# Binder variants against the protein component of ribonuclease P

The surface covered by this binder lies on the protein component of bacterial ribonuclease P, where a helix and neighboring strands present hydrophobic side chains among lysines and arginines. The starting design, a 94-residue minibinder, met it with helices 2 and 3 and a C-terminal stretch containing helix 4.

Target sequence: MIKFKSLNQSKQFLRILKKKRLNTKYFTIYFEKNSSSVKNNDKKILNVSFVMKKNIGNAVIRNKIKRKLKSAVQKVLKEKQSVDLNYTYVIFGRNNVYKDKFQLIFDEVNDMFKRIKQITS

Starting binder sequence: DKEIEDVFKRKRKQMDAVLDNDSLSNKQKFKKLFSIFVDLMNEFQEYKMKHGVSKKIEQKFDALAESLVEKMEALYPKNPGDKDSGLAGINNVD

Computed backbone of the complex, before any changes:
């Protein structure tokens, strides 16, 4: 099972925000290749952070958006091979996630990671 | 184009007001600048999706967004060994 690890350093977070971004109806995603000094190991980790801006809704709405996006990414990791674990990602959630069906969100997350893989390969 | 350029002007004015406010700590300035950055990103992307934008407008957005990030970087000088609590301010962008 792949575990999520959020960014915990402002320097890396700010650096990734200078990189290219991609947009969907449901989120904006920034991405940056991880450092090549990789010794760690067996535990599979996806470096991903989810950001919910206060104006997309109240706390209940924001938490639901965050959970749906996290669940969609977990399902893509489990069922697809679209995600490149050698990248760090920052995902900014958008309001549309709240009311739309989970399947639509899952499909868009999968398609976006496929797009990133095409750009990065 | 007039509508999105007014957004850029307003965000730049907000950025300058934050930076010029000597009553704010660097952590407070960082949090406010991050909020401005996220607002700019979302407003621009909404406008772009509805109306499309020229290369010139895209370049203006990129320049303003990068300026915000650089100002945020300047608020957190990098010393080895510093514990970094600036990310906690980012995570408070609900």
């Amino acid at each position: 099972m792949i575990k999520f690890k959020s960014l915990n350093q402002s320097k890396q977070f700010l650096r990734i925000l200078k990189k290219k971004r991609l947009n969907t109806k449901y989120f904006t995603i920034y991405f940056e290749k991880n450092s090549s000094s990789v010794k760690n190991n067996d535990k599979k980790i996806l470096n991903v952070s989810f950001v919910m801006k206060k104006n997309i809704g109240n706390a209940v709405i924001r938490n639901k958006i965050k959970r749906k996006l996290k669940s969609a990414v977990q399902k893509v990791l489990k069922e697809k091979q679209s995600v490149d674990l050698n990248y760090t990602y920052v995902i900014f959630g958008r309001n549309n996630v709240y009311k739309d069906k989970f399947q639509l969100i899952f499909d868009e997350v999968n398609d976006m990671f496929k797009r990133i893989k095409q750009i990065t390969s | 184009d007039k509508e999105i350029e007014d957004v850029f002007k307003r965000k730049r004015k907000q950025m300058d007001a934050v930076l010029d406010n000597d009553s704010l700590s660097n952590k407070q300035k960082f949090k406010k600048l991050f909020s401005i950055f996220v607002d700019l990103m979302n407003e621009f992307q909404e406008y772009k999706m509805k109306h499309g934008v020229s290369k010139k407008i895209e370049q203006k957005f990129d320049a303003l967004a990068e300026s915000l990030v650089e100002k945020m970087e300047a608020l957190y000088p990098k010393n080895p060994g510093d514990k970094d609590s600036g990310l906690a301010g980012i995570n408070n962008v609900d």

All structures and outcomes here are a model's predictions, plausible but unverified by experiment. Each design was built on the running best, initially the starting sequence.

## 1. F30H/V69K

With F30H/V69K, predicted binding went down. Binder F30 and V69 had both rested against target L14, with V69 also reaching target K18. The variant could not be placed reliably. Polar side chains probably suit this leucine poorly, and a lysine might repel target K18, but neither substitution can be blamed individually.

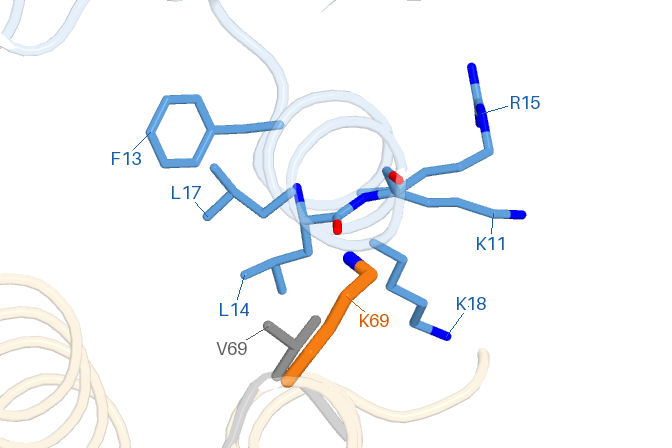
V69K, overlaid on the earlier pose near target L14, L17 and K18, with the old side chain gray, the new one orange and target residues blue. The close-ups each come from a single predicted structure, whose polar contacts are dashed; some don't hold up in repeat predictions, and the text doesn't count them.

## 2. E70W

The E70W binder was predicted to underperform the running best. Binder E70, in helix 3, had no consistent partner on the target, and the tryptophan variant had no dependable pose, so the contacts do not explain the loss.

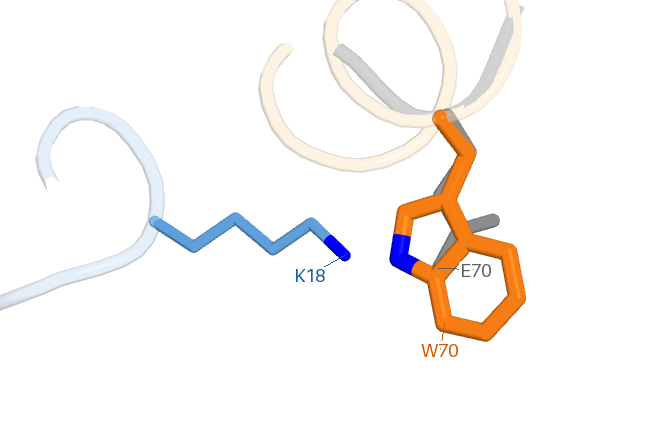
E70W, overlaid on the earlier pose near target K18.

## 3. Q45R

Versus the running best, Q45R was expected to bind worse. From helix 2, binder Q45 had hydrogen-bonded to target N23 and T28. The variant's placement was uncertain, but a longer, positively charged side chain may fit badly where a neutral amide sat.

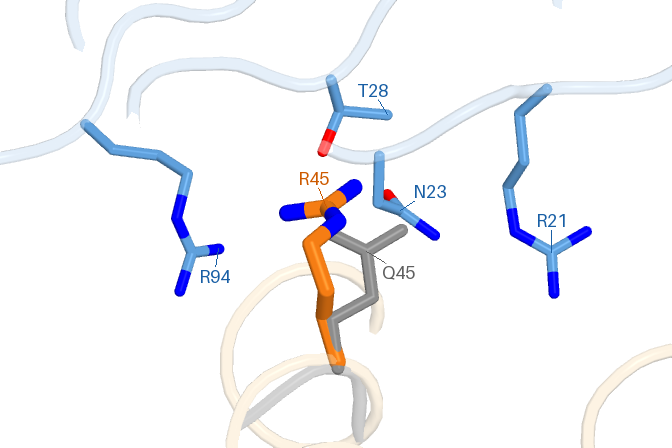
Q45R, overlaid on the earlier pose near target R21, N23, T28 and R94.

## 4. F34L/E58L

With F34L/E58L, computed binding fell. Binder F34 had nestled among target F13, V51 and F92, while binder E58 formed a salt bridge with target R21. No reliable pose emerged. Leucine offers neither an aromatic ring nor a negative charge, so either loss could have mattered.

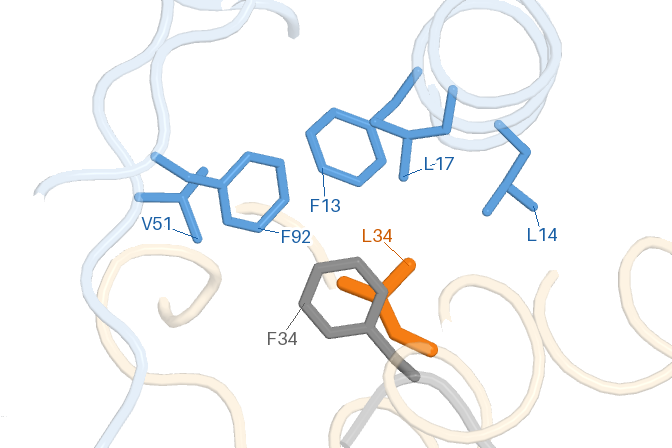
F34L among target F13, L17, V51 and F92.

## 5. F61Y/S85L

The F61Y/S85L binder outperformed the running best in the model. Binder Y61 lay against target R21, as the phenylalanine had, and position 85 in helix 4 made no lasting contact before or after. Tyrosine keeps a ring suited to arginine and leucine generally favors helices, but the contacts leave the gain unexplained. Both substitutions were carried forward.

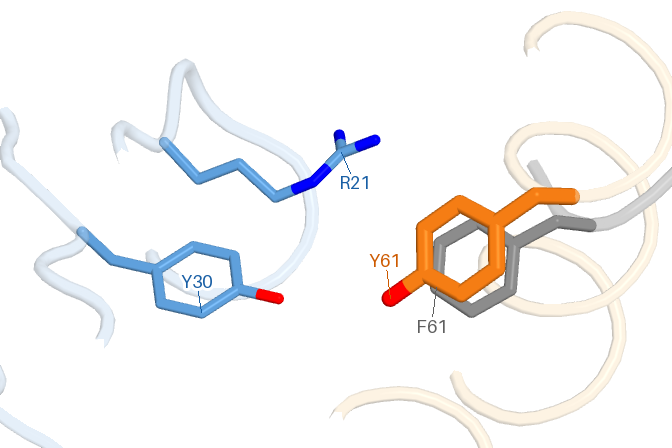
F61Y beside target R21 and Y30.

## 6. D82G

Compared with the running best, D82G was predicted to bind about equally well. Neither aspartate nor glycine engaged the target steadily from this binder loop. Nearby, binder D84 gained packing against target S10 without evident benefit, and the substitution was not kept.

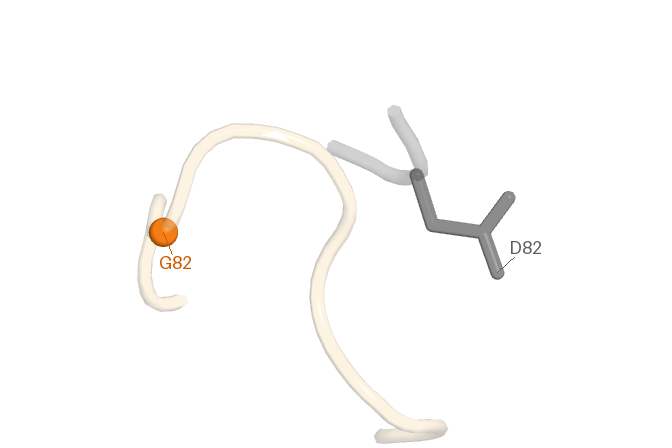
D82G, with the old binder overlaid on the new pose and no target residue close enough to draw.

## 7. F37L/V69T

With F37L/V69T, predicted binding dropped sharply. Binder F37 had covered target L17, and binder V69 had met target L14 and K18. The variant could not be positioned with confidence. Shrinking one side chain and making the other polar plausibly weakened the hydrophobic cover over this target helix.

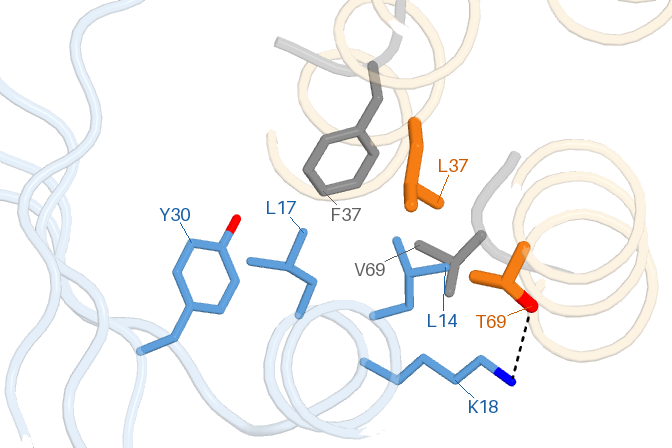
F37L/V69T near target L14, L17, K18 and Y30.

## 8. N92Y/V93D

The N92Y/V93D binder was computed to perform like the running best. In the binder's tail, Y92 packed against target S49 and V51, where asparagine had held no steady contact. Binder V93 had grazed target V51, whereas D93 grazed target F50 and K70. The pose shifted, and binder N42 gained a hydrogen bond to target R94. The new contacts brought no net advantage, and neither substitution was kept.

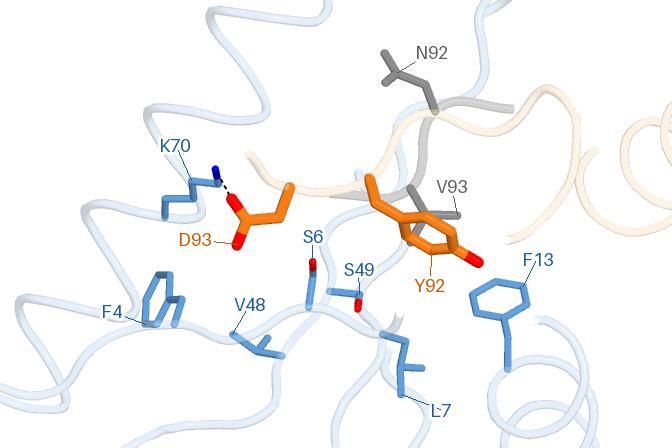
N92Y/V93D near target F13, S49 and K70, with the old binder overlaid on the new pose.

## 9. F37V

Versus the running best, F37V was predicted to bind far worse. The binder's ring had lain on target L17, and the valine variant had no trustworthy pose. This single substitution suggests that hydrophobicity alone is insufficient here: valine has less reach and is also less comfortable in a helix.

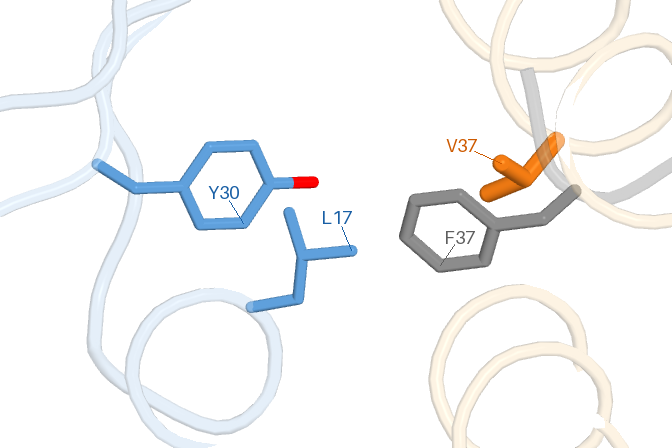
F37V beside target L17 and Y30.

## 10. Y76L/A88L

With Y76L/A88L, modelled binding went up. Binder loop residue Y76 had contacted target S10 and K11; leucine kept these and added target L14. Binder L88 brushed target S10, where alanine had no steady contact. Binder L85 now packed against target N8 and Q9, while binder D39 lost a hydrogen bond to target N55 and binder L87 lost its packing on target S10. Better overall packing may explain the gain, and the pair was carried forward.

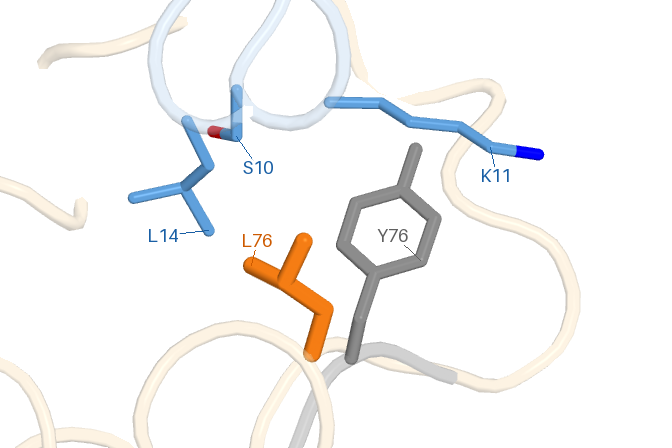
Y76L beside target S10, K11 and L14.

## 11. I90V

The I90V binder was expected to perform much like the running best. Valine preserved the tail's contact with target F13 and also met target V51. Either branched hydrophobic residue seemed adequate, and binder I90 stayed.

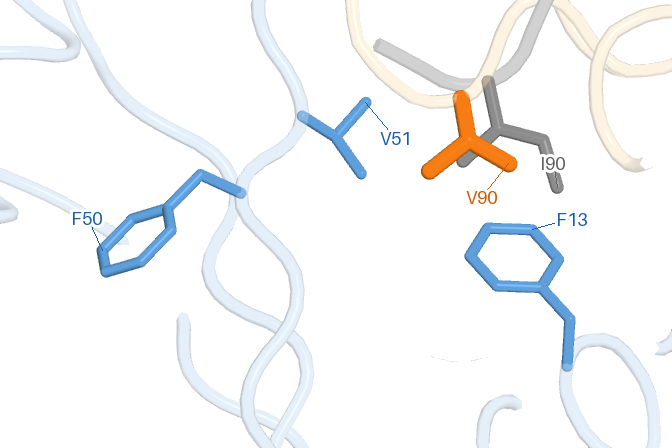
I90V near target F13, F50 and V51.

## 12. D82G

Against the running best, D82G was predicted to bind better. Binder D82 had only skimmed target N8, and glycine made no steady contact, but binder D84 gained a backbone-to-backbone hydrogen bond with target N8. Glycine's flexibility may have let the loop settle. Since the same substitution was neutral in design 6, its benefit apparently depended on Y76L/A88L. This time it was kept.

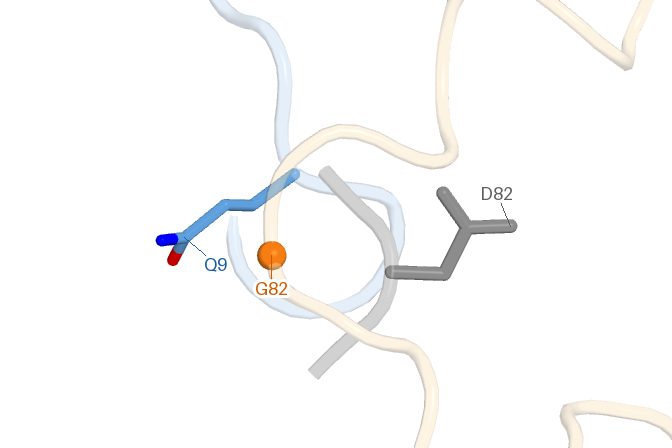
D82G near target Q9.

## 13. M41E/N42W

With M41E/N42W, predicted binding declined. Binder M41 had packed against target T28, Y30 and F92; glutamate retained only T28, to which it also hydrogen-bonded. At binder position 42, tryptophan exchanged target R94 for K53 and N95. Losing methionine's fit against the aromatic rings is a plausible cause, though the tryptophan may have contributed.

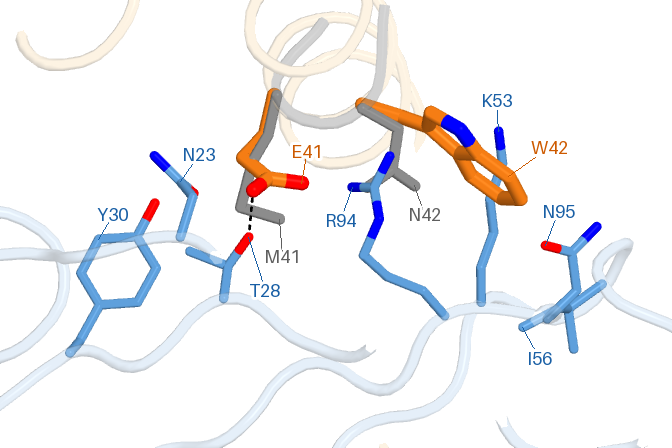
M41E/N42W among target T28, Y30, K53, R94 and N95.

## 14. E66L

The E66L binder was computed to outperform the running best. In helix 3, binder E66 had made only glancing contact with target K18, whereas leucine packed against it. Lysine has a hydrocarbon stem beneath its charge, and covering that stem may be worth more than a loosely placed opposite charge. E66L was carried forward.

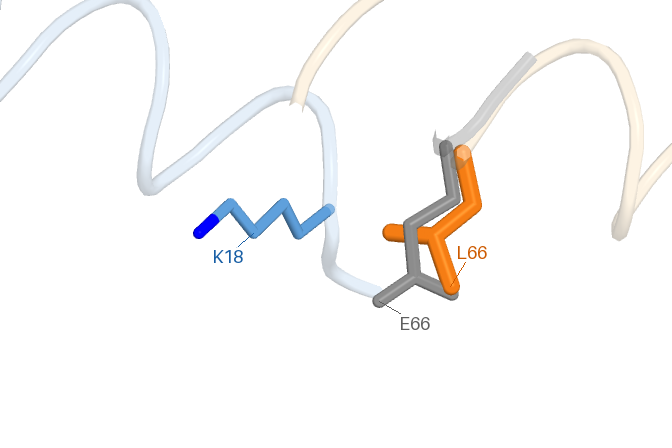
E66L beside target K18.

## 15. F37V/L85K

Versus the running best, F37V/L85K was expected to bind far worse. Binder F37 had covered target L17, and binder L85 by now lay along target L7 through S10 and F13, with a backbone hydrogen bond to target N8. The variant's pose was unreliable. F37V alone had been very damaging in design 9, so the lysine's share is unknown.

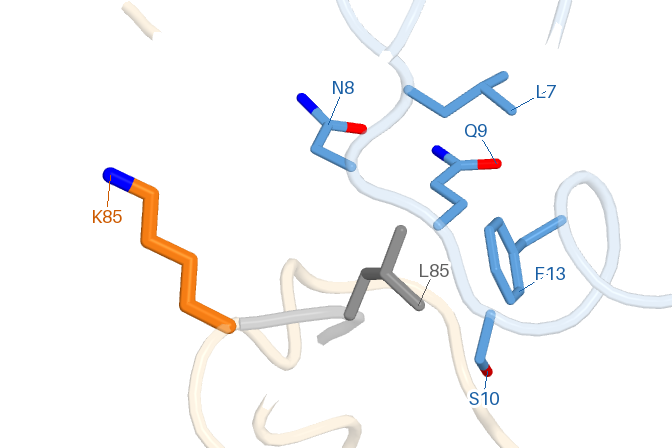
L85K, overlaid on the earlier pose near target L7, N8, Q9, S10 and F13.

## 16. F30Y

With F30Y, modelled binding went down. The ring still met target L14, but binder K78 lost its backbone hydrogen bond to target K11, and binder P80 lost its packing there. The added hydroxyl may have been awkward in this hydrophobic spot, disturbing the binder's loop.

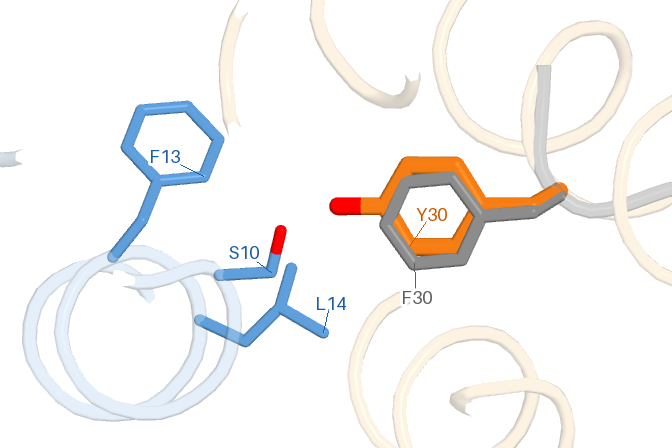
F30Y near target S10, F13 and L14.

## 17. M72I/V93S

The M72I/V93S binder was predicted to fall far short of the running best. Binder position 72 still met target L14, but serine only grazed target K66, where V93 had packed against target F50 and K66. Binder S35, N42 and K78 lost interactions with target K53, R94 and K11, respectively, although binder L88 and I90 gained packing on target F13 and V51. A branched residue in helix 3, a loosened tail, or both may have been responsible.

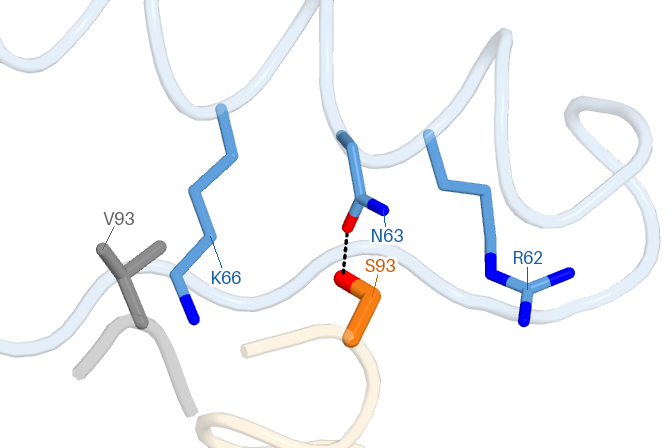
V93S near target R62, N63 and K66, with the old binder overlaid on the new pose.

## What this target wants from a binder

The best overall was design 14, carrying F61Y/E66L/Y76L/D82G/S85L/A88L. Its interface was modelled with confidence, and its predicted binding was far better than the start's.

Final binder sequence: DKEIEDVFKRKRKQMDAVLDNDSLSNKQKFKKLFSIFVDLMNEFQEYKMKHGVSKKIEQKYDALALSLVEKMEALLPKNPGGKDLGLLGINNVD

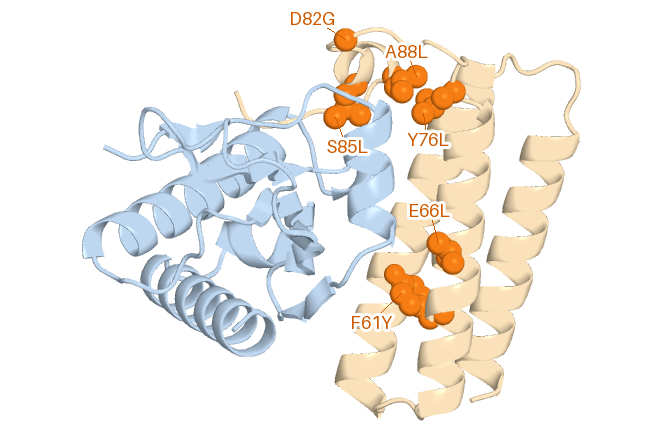
The final complex, with the target pale blue, the binder pale orange and side chains that differ from the start as orange spheres.

The predictions favor a hydrophobic center. Binder F30, F37, V69, M72 and L76 cover target L14 and L17, while binder F34 and M41 meet the patch formed by target F13, Y30, V51 and F92. Around it, they favor a neutral amide at binder position 45, leucine at 66 against target K18, and acidic binder residues 58 and 62 with an aromatic 61 around target R21. Leucines at binder positions 76, 85 and 88, with glycine at 82, appear to suit the target's N-terminal segment in combination.

They most clearly disfavor valine at binder position 37, and also tyrosine at 30, arginine at 45 and tryptophan at 70. Polar replacements at binder positions 41 and 69, F34L/E58L and especially M72I/V93S also look best avoided, although that evidence comes only from paired substitutions.